A phenylalanine on one of the target's strands is the most distinctive residue of this site, offering its aromatic ring to hydrophobic side chains from both the first and second helices of the binder. The target is 8-oxo-dGTP diphosphatase from Novosphingobium, or possibly one domain of it, and the design is a 63-residue minibinder.

Target sequence: MILPVVAVALLREDGHILMQRRPEGKQHGGLWEFPGGKIDPGEGPIEAALREMDEELGVGLEARALMPVSFAHSDEVHSDERHRVLLLLYMARAWSGDPVAREGQQFAWVAPDALPDLDMPPLDIPLVRDLLRWIGAGATQGK

Starting binder sequence: SPKAAAQMRGIVQTPWMIVDAPGTATEAEKRSIVGLLRQLKGQTEDQGVKALIEEYIAKVQAL

All structures and binding effects here are computed rather than measured, and may be mistaken.

On binder helix 1, K3 and Q7 meet a target loop, while I11, T14, P15, M17 and I18 lie against the strands. On helix 2, I33 and L36 cover the target's F71, and Q39, L40 and Q43 gather around its I2. Each candidate is made from the best design so far, called the template, which is initially the starting binder.

The complex formed with the first candidate, G10Y/S32A/Q39V/L40H, is predicted to be far looser than with the template. Valine cannot keep Q39's hydrogen bond to the target's R84, and histidine brings polarity to where L40 meets the target's I2. The candidate has no reliable modelled pose, so these explanations, as in all such cases, are inferences from the template.

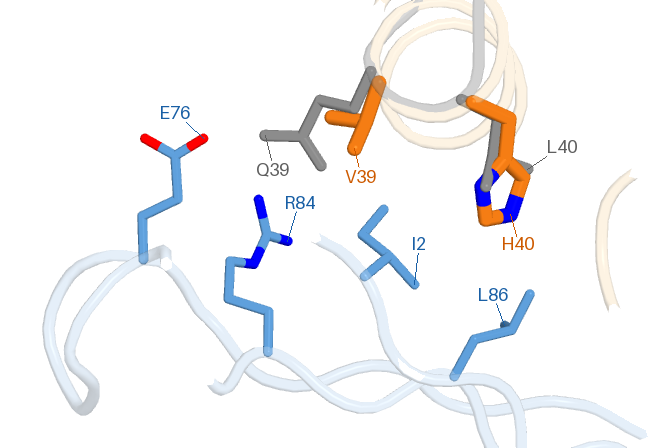
Q39V/L40H laid onto the template's pose near target I2, E76, R84 and L86, with old side chains gray, new ones orange and target residues blue. Only one of the repeated predictions is pictured each time, with dashes for its possible hydrogen bonds; the description keeps to bonds found in a majority of the models.

G10A/L40V, within the binding region, is predicted to strongly disfavor binding. In the template, G10 grazes the target's P45 and L40 rests against its I2. The shorter valine may fall short of I2 and suits a helix less well, but with the pose unresolved, neither edit can be singled out.

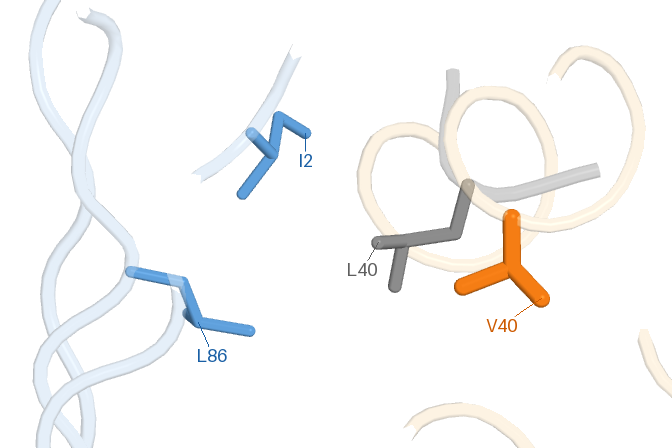
L40V overlaid on the template's pose beside target I2 and L86.

T14P/T24D/Q39E/Q43E, applied to the template, is expected to yield a looser binder. Proline removes the hydroxyl of T14, which hydrogen-bonds to the target's Y90, and may distort helix 1. The glutamates also lack the hydrogen-bond donors of the glutamines they replace. Where the new side chains settle is uncertain.

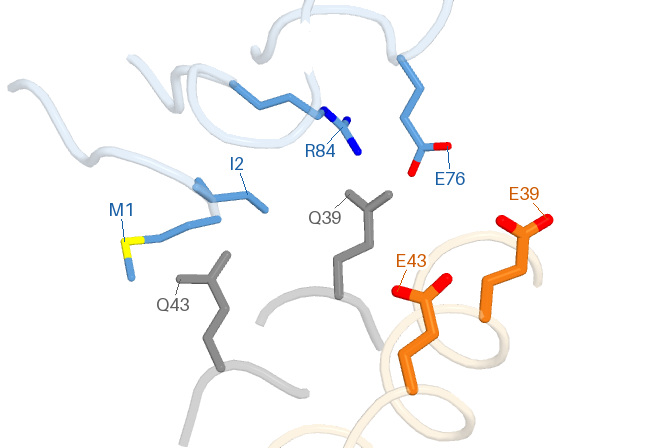
Q39E/Q43E on the template's pose, with target M1, I2, E76 and R84.

If L36I/L40G is made, the binder is predicted to bind much worse. L36 normally nestles among the target's F71, H73 and L86, where a differently branched side chain may fit poorly. Glycine removes the side chain facing the target's I2 and tends to loosen helices. No dependable pose separates these possibilities.

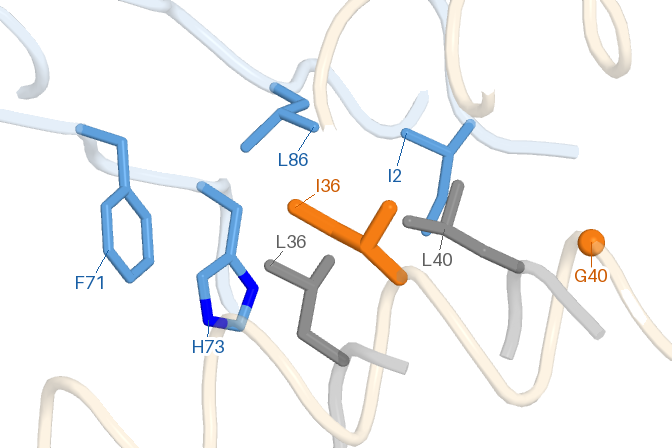
L36I/L40G superimposed on the template near target I2, F71, H73 and L86.

The complex with the binder bearing T24I/Q39Y is predicted to be about as tight as before. Y39 lies against the target's I2 and R84 but gives up the hydrogen bond to R84, while I24, in a binder loop, brushes the target's R133. Elsewhere, P15 loses the target's L88, and Q43 loses both the target's M1 and its hydrogen bond to the I2 backbone. Gains and losses plausibly cancel, and the template stays.

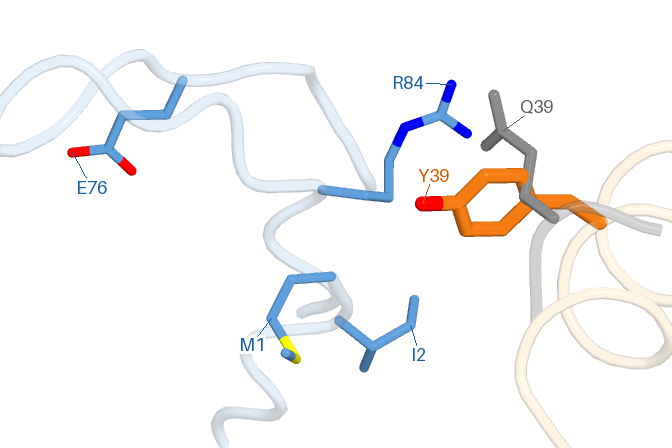
Q39Y among target M1, I2, E76 and R84.

I11L/P15Q/S32I/Q43M, on the binding face, is computed to heavily disfavor binding. Glutamine puts a polar group where P15 meets the target's hydrophobic F71 and L88, and methionine cannot reproduce Q43's hydrogen bond to the target backbone. Either could contribute, though the candidate cannot be placed with confidence.

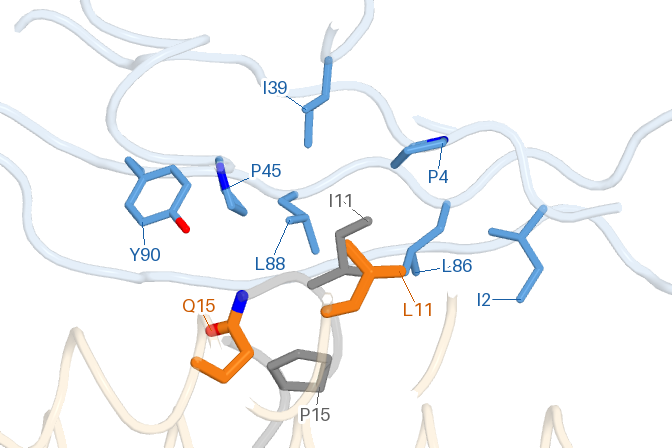
I11L/P15Q with target residues including P4, L86, L88 and Y90.

Applying I11F/Q39F yields a looser binder in the prediction. I11 sits against the target's P4, where a rigid ring may be too bulky, and F39 cannot hydrogen-bond to the target's R84. The similar Y39 is tolerated alongside T24I, which casts some suspicion on F11, but the new contacts are unresolved.

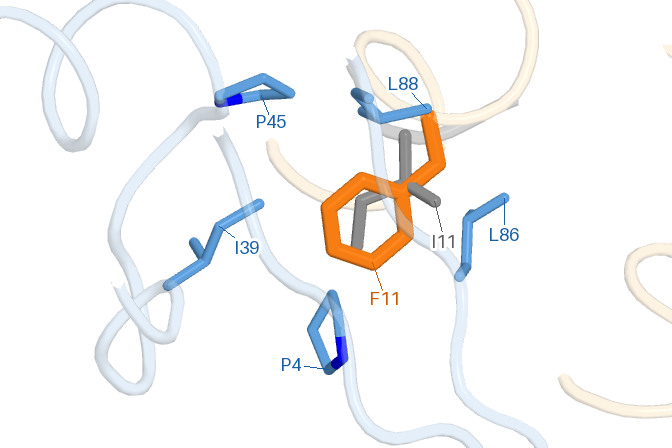
I11F near target P4, I39, P45, L86 and L88.

If G10K/P15H/S32F/Q43E is introduced, the binder is expected to bind far worse. The small G10 and S32 only skim the target's P45 and H73, respectively, so large replacements may crowd the interface. Histidine also adds polarity beside the target's F71. No trustworthy pose emerges.

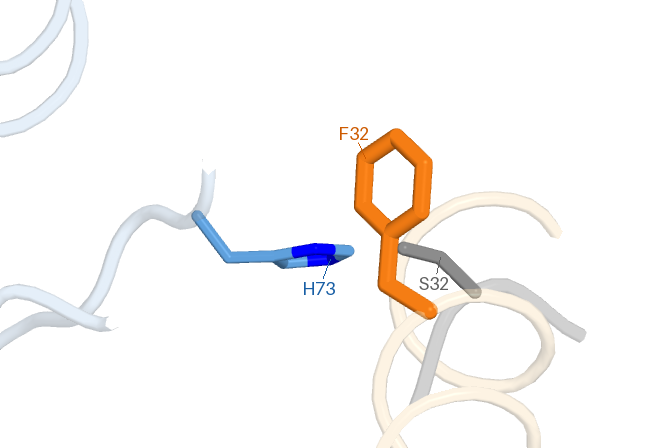
S32F placed on the template's pose beside target H73.

The complex formed with Q7E/M17S/Q39M/Q43R is modelled as much looser, with no settled geometry. Q7 hydrogen-bonds to the backbone of the target's D40 and E43, and glutamate would bring negative charge to this acidic loop. Serine probably also gives up M17's contact with the target's P68.

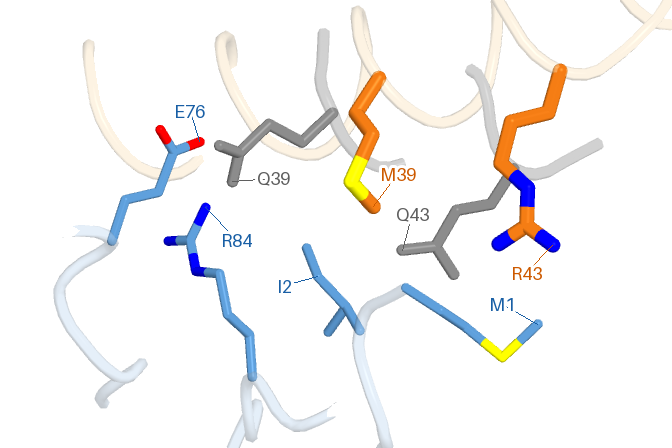
Q39M/Q43R laid over the template near target M1, I2, E76 and R84.

Q7E/L36D/Q39I/L40I, within the interface, is predicted to weigh heavily against binding. Besides repeating the charge at binder position 7, it puts aspartate where L36 meets the target's F71 and L86. Stripping water from a carboxylate is costly, a plausible explanation even though the new pose is uncertain.

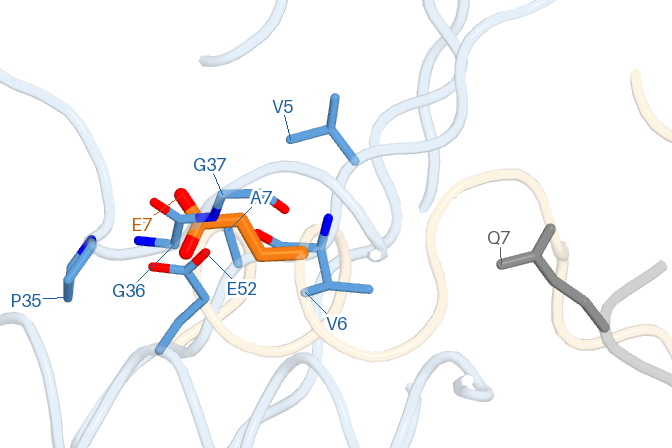
Q7E in an overlay on the template's pose, with target V5, V6, A7, P35 and E52.

I18R/L36E, applied to this binder, is predicted to loosen its hold on the target. I18 lies along the target strand from P68 to F71, and L36 also contacts that phenylalanine. Both become charged, which probably suits this largely nonpolar surface poorly, although their new contacts cannot be established.

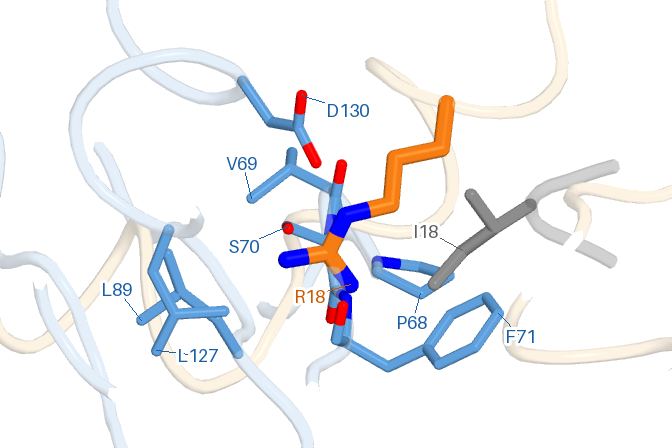
I18R on the template's pose, with target residues including P68, V69, S70 and F71.

If K3A/Q7R is made, computed binding is much worse. Alanine shortens the side chain that reaches the target's G42. Arginine might seem suited to an acidic loop, but Q7 bonds to the target's backbone there, so geometry may matter more than charge. No reliable pose is available to check this.

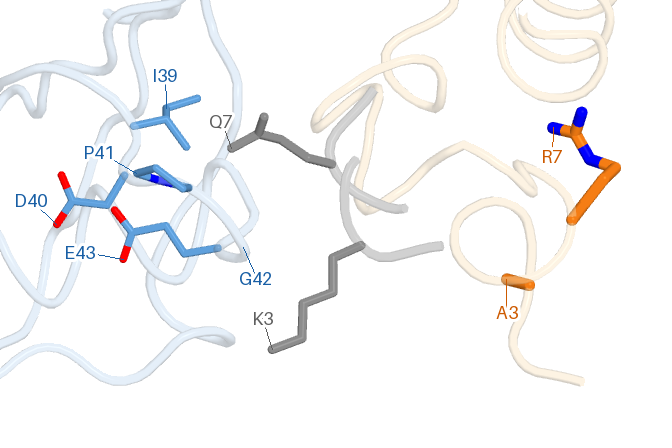
K3A/Q7R overlaid on the template beside target residues I39 to E43.

With the binder bearing I11Q/M17I/I18V/Q39E, the complex is expected to be far looser. Helix 1 becomes more polar opposite the target's P4 and has less reach toward the strand carrying P68 and F71. Poorer hydrophobic packing is a reasonable inference, though the candidate's placement is unclear.

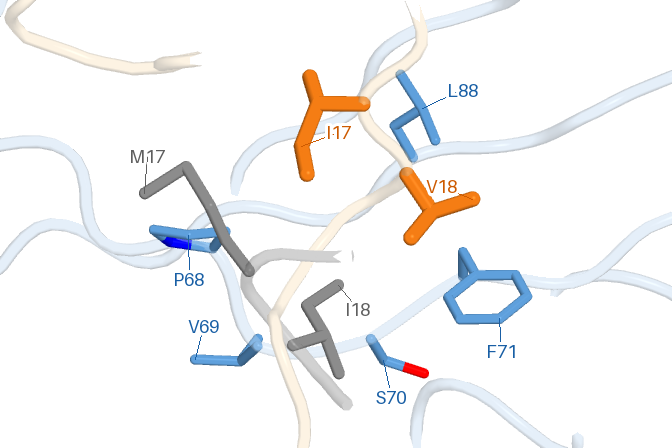
M17I/I18V on the template's pose near target P68 to F71 and L88.

I11M/T24S is predicted to strongly disfavor binding to the target. T24 has no stable target contact, so suspicion falls on exchanging the branched I11, against the target's P4, for flexible methionine. The pose is unresolved, however, and an effect on the binder's loop cannot be excluded.

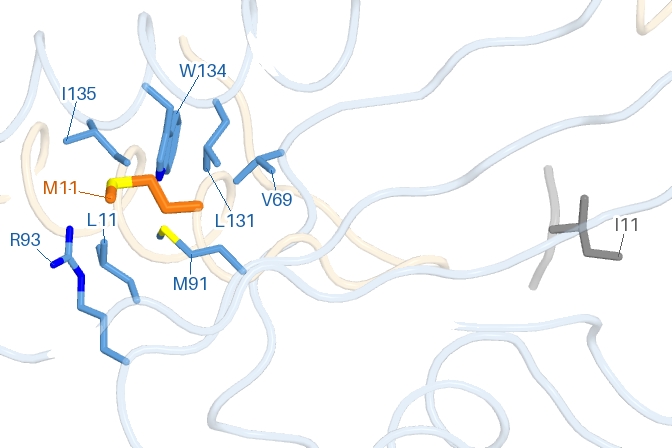
I11M in an overlay on the template's pose, with target V69, M91, R93, L131 and W134.

Applying Q7N/I11W/T14Y/M17Y is expected to yield a much looser binder. Asparagine may be too short for Q7's hydrogen bonds to the target loop, and three large aromatics may overfill the face that meets the target's P4, L88, Y90 and P68. The model offers no dependable arrangement for them.

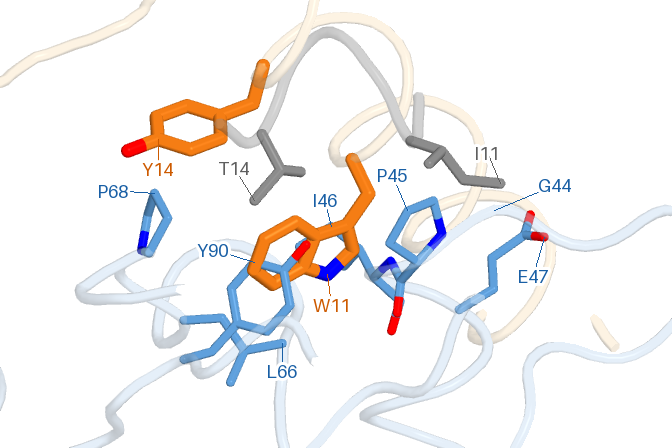
I11W/T14Y superimposed on the template, with target P45, I46, P68 and Y90.

If P15I/T24D is made, the binder is predicted to bind far better. I15 keeps proline's contact with the target's F71 and loses that with L88, which the binder's I11 now reaches. Isoleucine also restores a backbone hydrogen-bond donor, which may steady helix 1. D24 forms a salt bridge with the target's R133, where threonine has no lasting partner. Either edit could account for the gain, and both pass into the new template.

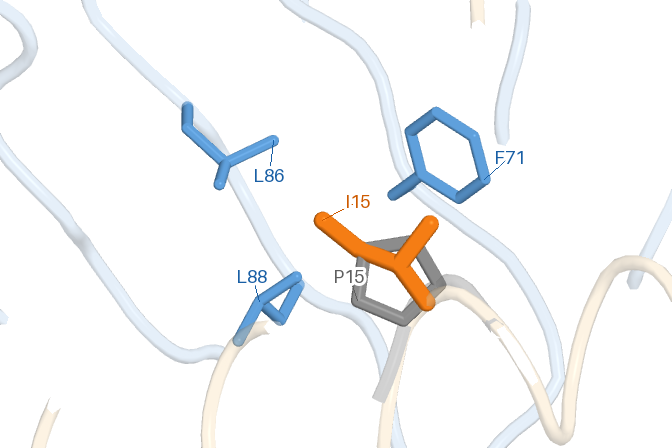
P15I beside target F71, L86 and L88.

The complex formed with G10A/P22D/D24T/E55K is predicted to be tighter than with this new template. A10 sets its methyl group against the target's P45, which glycine only grazes, and alanine generally favors helices. Binder position 22 loses a faint contact with the target's R133, position 24 loses its salt bridge, and position 55, on helix 3, has no steady contact before or after. K3 and Q7 also lose packing against the target loop, though Q7 keeps its hydrogen bonds.

The contacts therefore explain the gain only partly. A10 is a plausible contributor, but it is never tested alone, and it accompanies a large predicted loss when paired with L40V. The salt bridge appears dispensable in this setting. All four edits are carried forward.

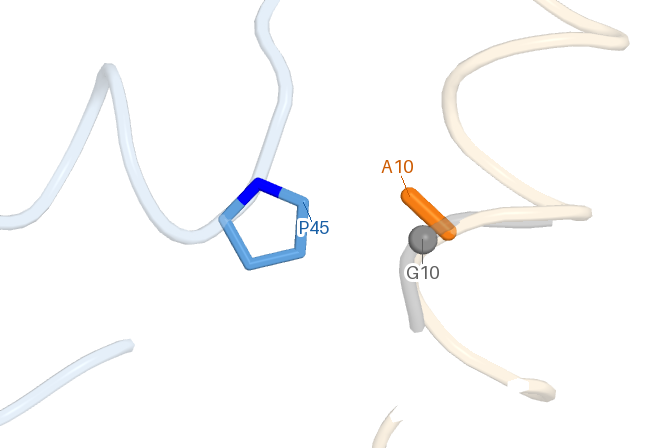
G10A beside target P45.

Q7A/I15P/I18V/Q39L, within the binding region, is computed to strongly disfavor binding. The binder shifts on the target. A7 loses the hydrogen bonds to the target loop, and P15 no longer holds the target's F71. Along the target strand V18 retains only S70, while L39 keeps the target's I2 but loses R84. Several anchors seem to weaken together, and the template is kept.

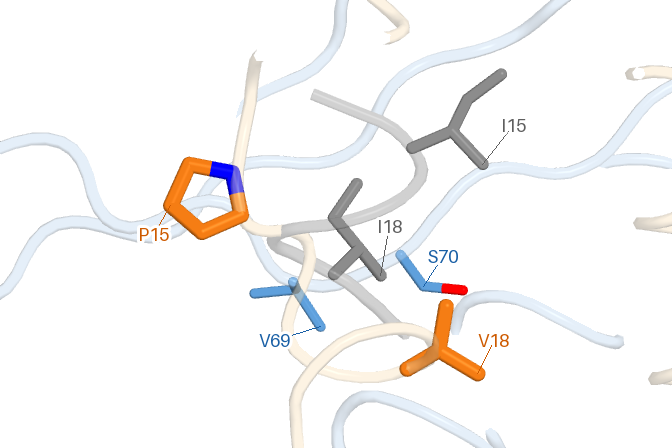
I15P/I18V near target V69 and S70, with the template laid onto the new pose.

The best design overall is the starting binder with G10A/P15I/P22D/E55K, position 24 having returned to threonine. It is predicted to bind far better than the start, and its interface is modelled with confidence.

Final binder sequence: SPKAAAQMRAIVQTIWMIVDADGTATEAEKRSIVGLLRQLKGQTEDQGVKALIEKYIAKVQAL

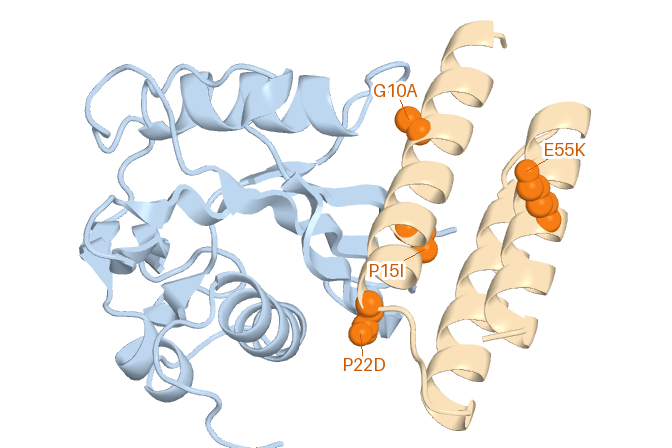
The whole final complex, with the target pale blue, the binder pale orange and side chains that differ from the start as orange spheres.

The predictions favor a binder that surrounds the target's F71 with aliphatic side chains, here I15, I18, V19, I33 and L36. Around this core, the binder's A10, I11, T14, M17 and L40 fit against the target's P45, P4, L88, P68 and I2, respectively. Neutral polar groups secure the edges: Q7 and Q43 bond to the target backbone, Q39 to its R84 and S32 to its H73.

Because every candidate combines edits, rules for single positions remain tentative. Still, the predictions favor keeping isoleucine at 11 and 18, leucine at 36 and 40, and glutamine at 7, with a small residue at 10 and isoleucine over proline at 15. They argue against charge in the hydrophobic core or at position 7, bulky aromatics along the binding face of helix 1, and shortening the side chains that reach the target's strands.